# Mutating a nanobody against a Sphingomonas ubiquinol-cytochrome C chaperone

The target was this Sphingomonas ubiquinol-cytochrome C chaperone sequence, possibly a single domain of the protein: MLRFLFRRLTNEPPRGQQLFDAVVGEARQPDWYTAGGVPDTLDGRFAMLATVCALVTVRLDSEADGAVISAALTERFIEAMDAEHRQLGLNDPTLGKRVRKMVGVLSRRVGEWRAVIAADGDWGAAARSSVYRGGDMSDTQLDFTVGRLRDLWSRLVRASGSALMEGRF

The starting binder was a nanobody (VHH) of 116 residues: EVQLVESGGGQVETGGSLRLSCQASGSLSSFLLMAWFRQRPGKEREFVATIFINLNAITYGSSVKGRFTISRDNAKSTVYLQMNSLKPEDTAVYYCYAISYSEDSWGQGTQVTVSS

Here is the predicted structure of the unmutated complex.
């Protein structure tokens, strides 16, 4: 009986919440929207959130529990995208369409950044695609964003697995 | 059109193990996710496990967590469900399900029967 009460009274956040809060914190850094020139609009903020989330997801590839943590991070991202509170399930006749819309945004970014990072490829093209999505930016703004994304990746790689899970990177 | 072929079902005693396979007609990289669902006798189809292909993210239904493991082999375009510590309650038709960027598809199902 008392153990049930203690478990029910534990206010631990949902799994992956600390990491997702850090992702949101990074995506909200003002420099993306000032020096980086990302439009400070709902669409621009979302693109930045999805891009940061994608880099963290790529970083989790090297963690033993990475698959479980990536699932939790994906769940938090879907919750942030979907204003309507629905569970993914067979009773939703639009399940496939909703998954394609919500998960596809993240999956495309993860695939692109994984390839670019592995090959040390064209970070500028990836940033243009992921962050600006056909919006305007100057060469100076793009250079700033690429530099800050490289710095973010460096911080993610240097963070221990346990620090990362606590949102420290 | 995506085709999914399940295999590996059968009969096993309580506490035993089985591995289900779901082979896709195309590269796994073309999918957002692949999943296992099951339909127990007299019940609605229920979620068992999912792998989000490009995200390398995996989730399990609460009734199978710790006993079942989903995995994949990209070279064979196949997703697996390793089922350990099987119970009579795991008796069901197991279905493979996949969502690509353009469509979703169900396999035909494979029967798993766990005897006492």
């Amino acid at each position: 009986m008392l153990r049930f009460l203690f478990r029910r009274l534990t206010n631990e956040p949902p799994r992956g919440q600390q990491l997702f809060d850090a992702v949101v914190g990074e995506a909200r850094q003002p420099d993306w929207y000032t020096a980086g020139g990302v439009p400070d609009t709902l669409d621009g903020r979302f693109a930045m959130l999805a891009t940061v989330c994608a880099l963290v997801t790529v970083r989790l590839d090297s963690e033993a529990d990475g698959a479980v943590i990536s699932a939790a991070l994906t769940e938090r991202f879907i919750e942030a995208m979907d204003a309507e509170h629905r569970q993914l399930g067979l009773n939703d006749p639009t399940l496939g369409k909703r998954v394609r819309k919500m998960v596809g945004v993240l999956s495309r970014r993860v695939g692109e950044w994984r390839a670019v990072i592995a090959a040390d490829g064209d970070w500028g093209a990836a940033a243009r695609s992921s962050v600006y999505r056909g919006g305007d930016m100057s060469d100076t703004q793009l250079d700033f964003t690429v530099g800050r994304l490289r710095d973010l990746w460096s911080r993610l790689v240097r963070a221990s697995g346990s620090a990362l899970m606590e949102g420290r990177f | 059109e995506v085709q999914l072929v399940e295999s590996g079902g059968g009969q096993v005693e309580t506490g035993g193990s089985l591995r289900l396979s779901c082979q896709a007609s195309g590269s796994l990289s073309s999918f957002l996710l692949m999943a296992w669902f099951r339909q127990r006798p007299g019940k609605e189809r229920e979620f068992v496990a999912t792998i989000f292909i490009n995200l390398n993210a995996i989730t399990y239904g609460s009734s199978v967590k710790g006993r079942f493991t989903i995995s994949r082999d990209n070279a064979k375009s196949t997703v697996y469900l390793q089922m350990n510590s099987l119970k009579p309650e795991d008796t069901a038709v197991y279905y493979c399900y996949a969502i690509s960027y353009s469509e979703d598809s169900w396999g035909q199902g494979t029967q798993v029967t766990v005897s006492s």

Residues are numbered sequentially along each chain, not by an antibody scheme. All structures here were computed, so every effect on binding is a prediction rather than a measurement.

The site lay largely on helices of the target. The binder's CDR2 loop reached target residues from Asp61 to Thr74 and from Val103 to Arg114. CDR1 and CDR3 met the target between Gly96 and Arg108, while the binder's framework residues Phe37, Arg45 and Trp106 rested against target Leu90. In each round, a script mutated the running best, and the variant was compared with it.

## Round 1: Leu55Ile/Asn56Arg

In CDR2, Leu55 sat among the target's Thr74, Leu106, Ser107 and Val110, and Asn56 hydrogen-bonded to target Asp61. Replacing them with isoleucine and arginine brought a large predicted loss, and the starting design stayed. The variant could not be placed reliably on the target, leaving no contacts to explain the result.

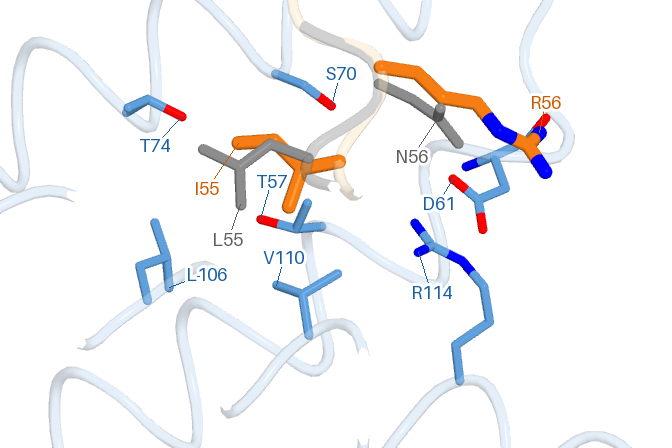
Leu55Ile/Asn56Arg laid onto the earlier pose near target Asp61, Thr74 and Leu106, with old side chains gray, new ones orange and target residues blue. These views use one predicted model apiece and draw its polar contacts as dashes; the description keeps to bonds found in a majority of the models.

## Round 2: Asn54Glu/Ile99Val

Asn54 in CDR2 touched target Ser107 and made a backbone hydrogen bond to target Arg114. Ile99 in CDR3 lay against the target's Gly96 and Val99. The double mutant came out ahead in the prediction and became the running best.

Glu54 kept the old contacts, reached target Gly111 and formed a salt bridge with Arg114. The binder's smaller Val99 retained only the target's Val99, and binder Leu32 traded that residue for target Val103. Pairing an acid with arginine plausibly helped, but neither mutation was tested alone.

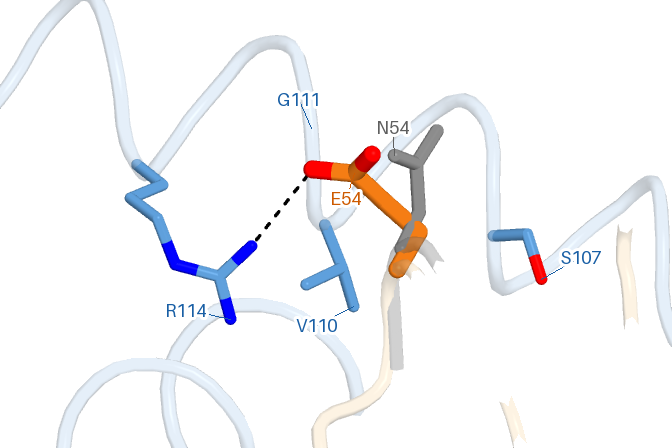
Asn54Glu beside target Ser107, Val110, Gly111 and Arg114.

## Round 3: Leu32Gly/Glu54Lys

Leu32 in CDR1 covered the target's Arg100, Val103 and Gly104, while Glu54 paired with target Arg114. With glycine and lysine in their places, the binder was predicted to bind far worse, and both were discarded.

No dependable binding arrangement emerged. Glycine removes a hydrophobic side chain, and lysine would bring a positive charge toward Arg114, so either could have been responsible.

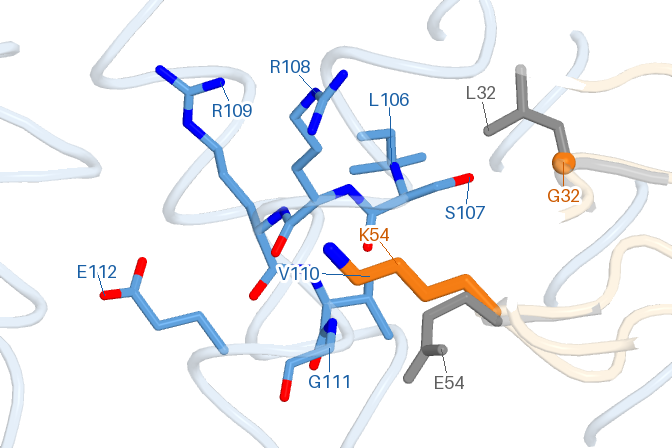
Leu32Gly/Glu54Lys laid onto the earlier pose, with target residues Leu106 through Glu112.

## Round 4: Val99Met

The binder's Val99 touched only the target's Val99. Methionine here gave a predicted gain and was carried forward.

Met99 reached the target's Leu2 and Arg100, and neighboring binder Ser100 gained a backbone hydrogen bond to Arg100. A long, flexible side chain can lie along the hydrocarbon part of an arginine, which may have helped settle CDR3. This time the gain belonged to a single mutation.

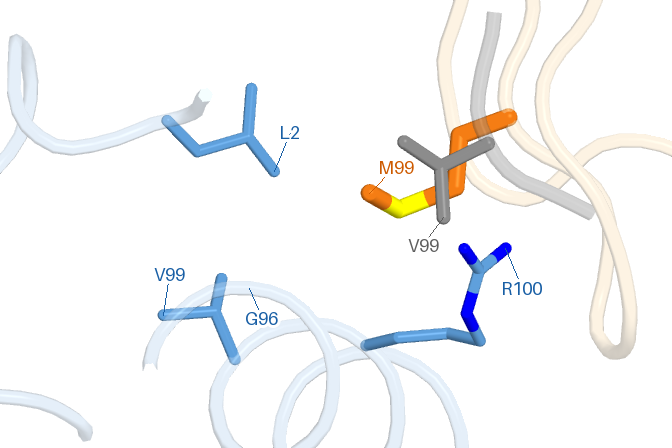
Val99Met with target Leu2, Gly96, Val99 and Arg100.

## Round 5: Ile58Gly

Ile58 in CDR2 rested against target Ala67, and their backbones shared a hydrogen bond. The glycine variant fell far behind in the prediction and was dropped.

Gly58 only grazed the target's Ala67 and Ala71. Binder Leu55 also lost target Ser107, and binder Asn56 lost its hydrogen bond to target Asp61. Glycine can make the same backbone bond in principle, so the isoleucine side chain probably helped hold the loop in position.

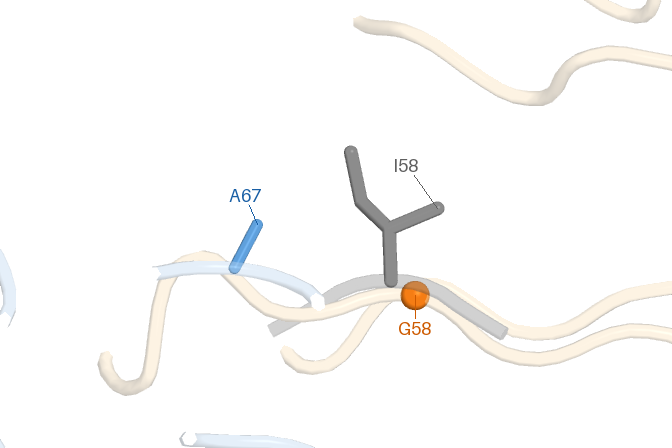
Ile58Gly next to target Ala67.

## Round 6: Met99Tyr/Asp104Gln

Both CDR3 residues engaged target Arg100, Met99 through packing and Asp104 through a salt bridge. Met99 also touched target Leu2. The predicted loss from mutating them was large, so the running best stood.

The modeled complex was too uncertain to read. Glutamine lacks the charge for a salt bridge, and a rigid tyrosine ring might not fit where methionine did, but the effects could not be separated.

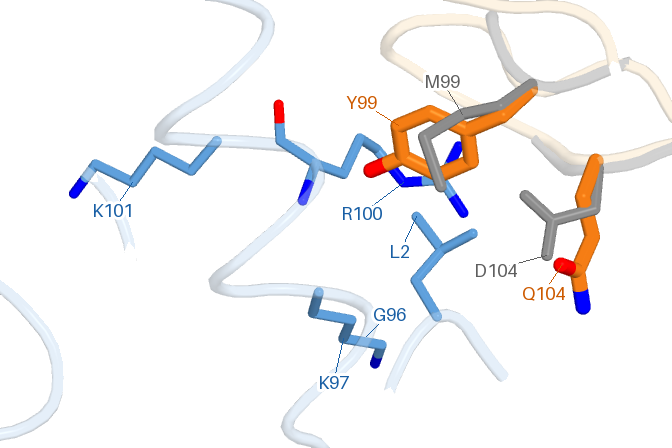
Met99Tyr/Asp104Gln laid onto the earlier pose near target Leu2, Lys97, Arg100 and Lys101.

## Round 7: Tyr97His/Ser102Val

In CDR3, Tyr97 had no consistent target contact, and Ser102 just brushed target Arg100. This variant was predicted to bind much worse and was set aside.

Neither new residue held a contact, and the binder shifted on the target. The contacts do not explain the loss, though an effect on loop shape is possible.

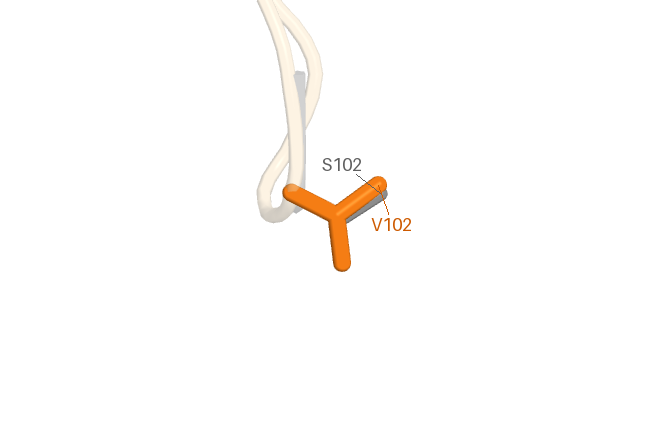
Ser102Val with the old binder laid onto the new pose and no target residue close enough to draw.

## Round 8: Phe52Tyr

Phe52 in CDR2 lay against the target's Leu5 and Val103. Adding a hydroxyl to its ring left predicted binding about the same, and phenylalanine stayed.

Tyr52 kept Val103 but lost Leu5. Either aromatic ring apparently served, with no evident benefit from the polar group.

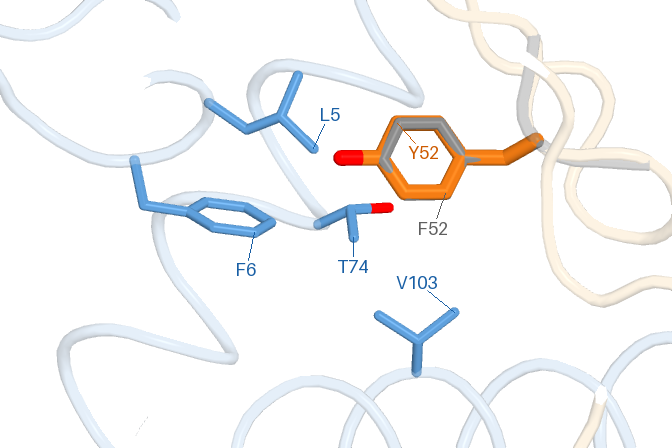
Phe52Tyr among target Leu5, Phe6, Thr74 and Val103.

## Round 9: Ser30Asn/Ser102Glu

Ser30 in CDR1 made no lasting target contact, and Ser102 lay at the fringe of target Arg100. The prediction hardly moved, and neither mutation was kept.

Asn30 remained uninvolved, while Glu102 only skimmed Arg100. A nearby opposite charge was evidently not enough to make a salt bridge.

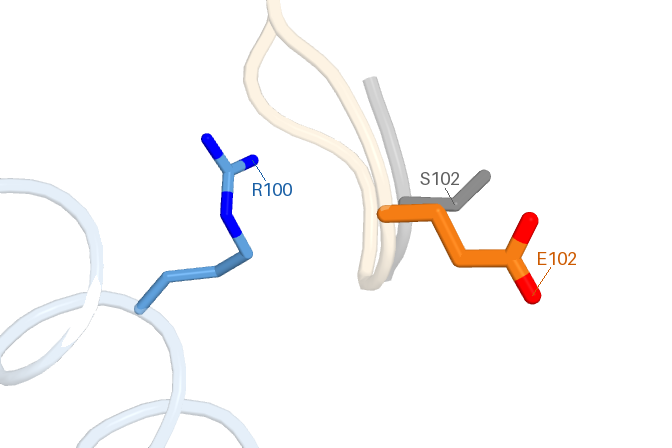
Ser102Glu near target Arg100.

## Round 10: Ala57Tyr

Ala57 in CDR2 fitted against the target's Ser70 and Ala71. Tyrosine produced a large predicted loss and was rejected.

Tyr57 touched Ala71 and hydrogen-bonded to target Glu75, but the binder moved. Its Leu55 lost target Thr74, and its Ile58 lost both the packing and the backbone bond with target Ala67. The ring was probably too bulky for this close approach to the helix, costing more than its new bond returned.

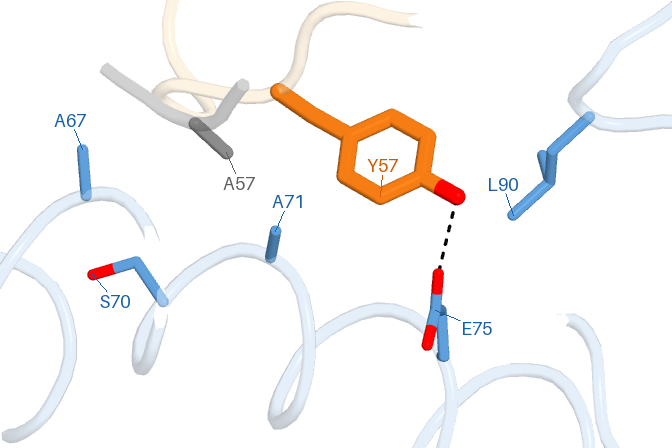
Ala57Tyr with target Ala67, Ser70, Ala71, Glu75 and Leu90.

## Round 11: Leu55Phe/Tyr97His

Leu55 occupied the patch formed by the target's Thr74, Leu106, Ser107 and Val110, whereas Tyr97 had no steady partner. The pair came out far behind in the prediction, leaving the running best unchanged.

No credible placement was found. Phenylalanine may have crowded the patch, but Tyr97His had also been part of the loss in round 7 and could have been the cause.

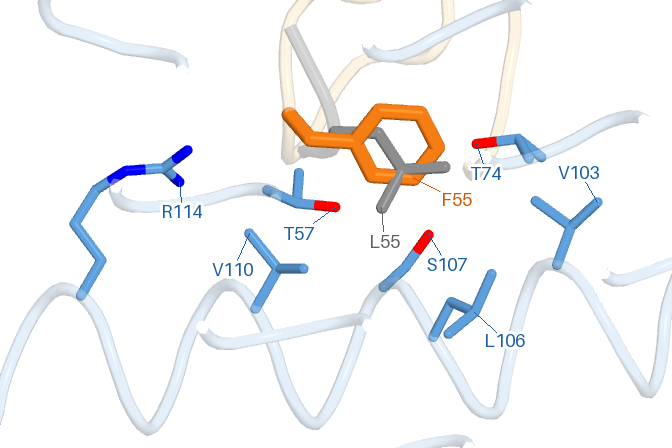
Leu55Phe laid onto the earlier pose near target Thr74, Leu106, Ser107 and Val110.

## Round 12: Leu55Ile/Asn56Arg

The mutations of round 1 returned, now in a binder carrying Glu54 and Met99. Leu55 still sat in the same patch, and Asn56 still hydrogen-bonded to target Asp61. This version was predicted to bind better and became the running best.

Ile55 kept the target's Leu106 and Ser107 but gave up Thr74 and Val110. Arg56 formed a salt bridge with Asp61, while also lying against the like-charged target Arg114. Binder Glu54 may have offset that repulsion, which would account for the contrast with round 1. That remains an inference, since position 99 differed too and the two new mutations were never separated.

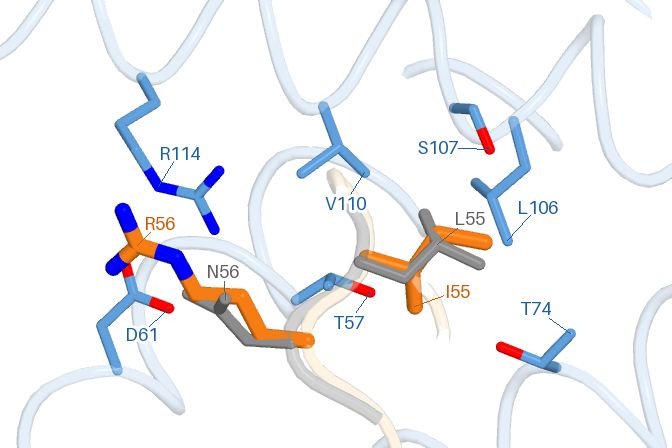
Leu55Ile/Asn56Arg with target Asp61, Leu106, Ser107 and Arg114.

## Round 13: Ser102Glu

Ser102, still in glancing contact with target Arg100, was now mutated alone. There was no appreciable predicted gain or loss, and serine remained.

As in round 9, Glu102 formed no salt bridge. Binder Trp106 picked up a contact with target Met1, to no evident effect.

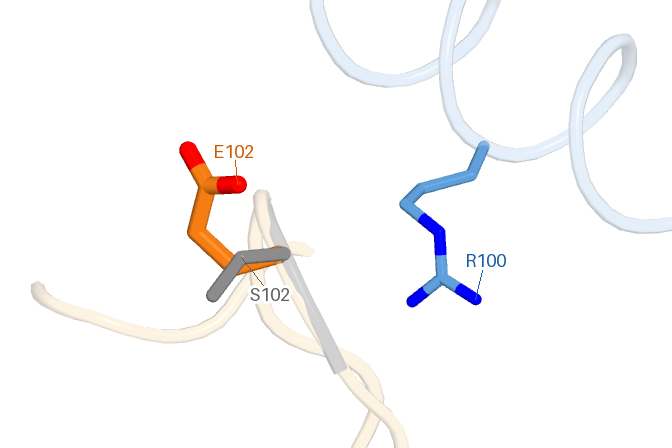
Ser102Glu beside target Arg100.

## Round 14: Glu54Ile/Ser102Glu

Glu54 touched target Ser107 and held target Arg114 by a salt bridge and a backbone hydrogen bond, while Ser102 was marginal to target Arg100. The variant came out level in the prediction and was not adopted.

Ile54 kept Ser107 and the backbone bond and added target Val110, while Glu102 stayed peripheral. Binder Arg56 lost its packing against target Asp61, and binder Lys65 came near the like-charged target Arg15. The salt bridge at 54 thus appeared dispensable, perhaps because hydrophobic contact replaced it. This also weakened the idea that Arg56 needed an acidic neighbor.

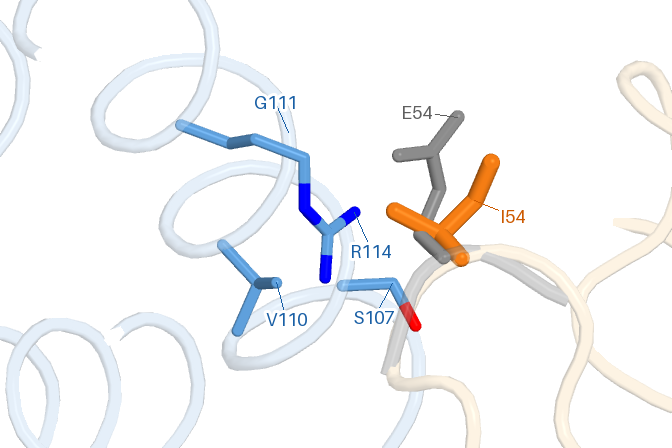
Glu54Ile with target Ser107, Val110, Gly111 and Arg114.

## Round 15: Leu32Ile/Ile55Tyr

Leu32 spanned the target's Arg100, Val103 and Gly104, and Ile55 touched target Leu106 and Ser107. A large predicted loss followed, and the running best was retained.

Ile32 kept only Gly104. Tyr55 spread onto target Thr74, Val103 and Val110 and hydrogen-bonded to the Val103 backbone. Binder Met99 and Tyr101 gained contacts too, but binder Phe52 lost Val103 and Arg56 lost its packing against target Asp61. The ring may have displaced its neighbors, or isoleucine may have fitted poorly at 32.

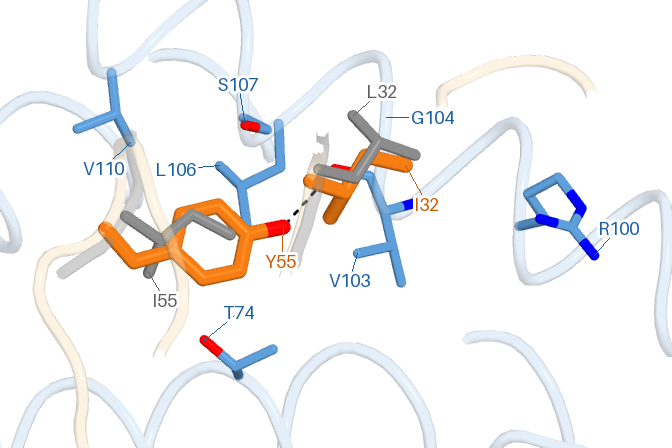
Leu32Ile/Ile55Tyr with target Thr74, Arg100, Val103, Gly104, Leu106 and Ser107.

## Round 16: Leu32Phe/Arg56Tyr

Leu32 lay across the target's Arg100, Val103 and Gly104, and Arg56 was salt-bridged to target Asp61. With aromatic rings at both positions, the binder was predicted to bind far worse, and neither was kept.

Its position on the target could not be established. Crowding at 32 and the missing charge at 56 were both plausible causes.

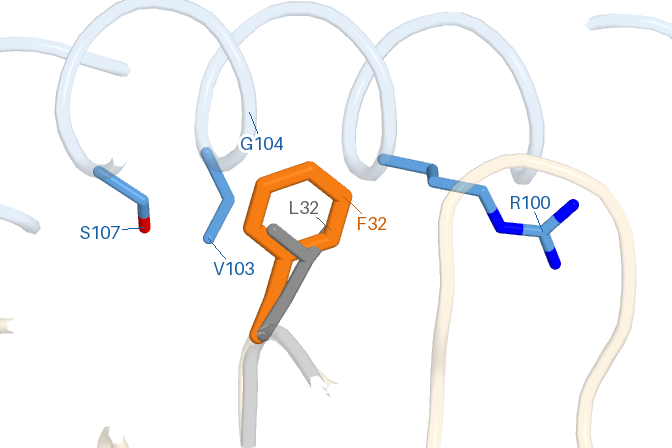
Leu32Phe laid onto the earlier pose near target Arg100, Val103, Gly104 and Ser107.

## Round 17: Ala57Ile/Ile58Val

Ala57 sat against the target's Ser70 and Ala71, and Ile58 gripped target Ala67 through packing and a backbone bond. The prediction put this variant far behind, so it was discarded.

Ile57 kept its partners, but Val58 had no stable contact, the binder shifted, and its Phe52 lost target Thr74. As in round 10, extra bulk at 57 may have pried the loop from Ala67, although the shorter side chain at 58 could also have contributed.

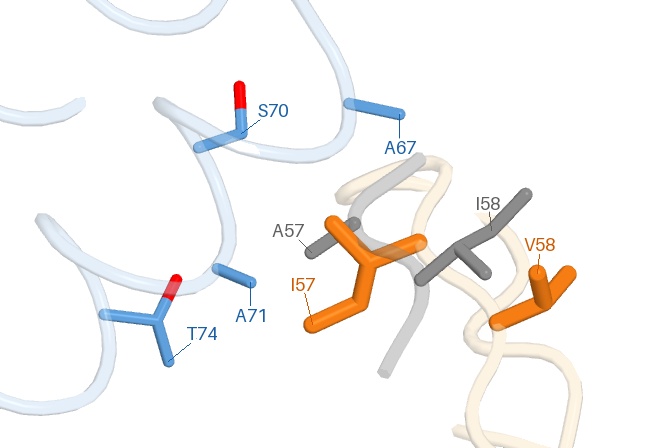
Ala57Ile/Ile58Val with target Ala67, Ser70, Ala71 and Thr74.

## The final design

The overall best came from round 12 and carried Asn54Glu/Leu55Ile/Asn56Arg/Ile99Met. It showed a large predicted gain over the start, with a confidently modeled interface.

Its sequence was: EVQLVESGGGQVETGGSLRLSCQASGSLSSFLLMAWFRQRPGKEREFVATIFIEIRAITYGSSVKGRFTISRDNAKSTVYLQMNSLKPEDTAVYYCYAMSYSEDSWGQGTQVTVSS

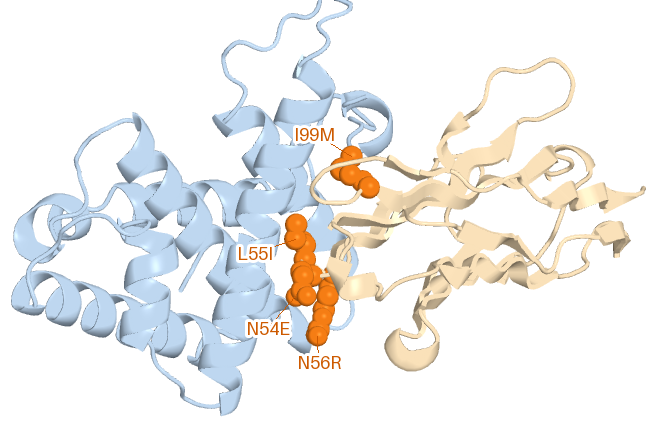
The final complex, with the target pale blue, the binder pale orange and side chains that differ from the start as orange spheres.

## What this target wants from a binder

The predictions favor a closely fitted CDR2. That means a small residue at binder position 57 against target Ser70 and Ala71, and isoleucine at 58, with its backbone bonded to target Ala67. They also favor an aromatic ring at 52 against target Val103 and an aliphatic side chain at 55 against target Leu106 and Ser107. Arginine at 56 can pair with target Asp61, though its benefit appeared only alongside Ile55 and after earlier mutations. Position 54 accepted glutamate or isoleucine, both keeping the backbone bond to target Arg114.

Around target Arg100, the predictions favor the binder's Leu32 and a flexible Met99, supported by a backbone bond from Ser100 and a salt bridge from Asp104. Binder Tyr101 adds contact with target Gly104 and Arg108, while glutamate at 102 offered no advantage.

The clearest things to avoid are glycine at 58 and a bulky residue at 57. Aromatic rings at 32, 55, 56 or 99, glycine or isoleucine at 32, lysine at 54, histidine at 97, valine at 58 or 102 and glutamine at 104 all accompanied large predicted losses, but only in pairs, so the case against each is weaker.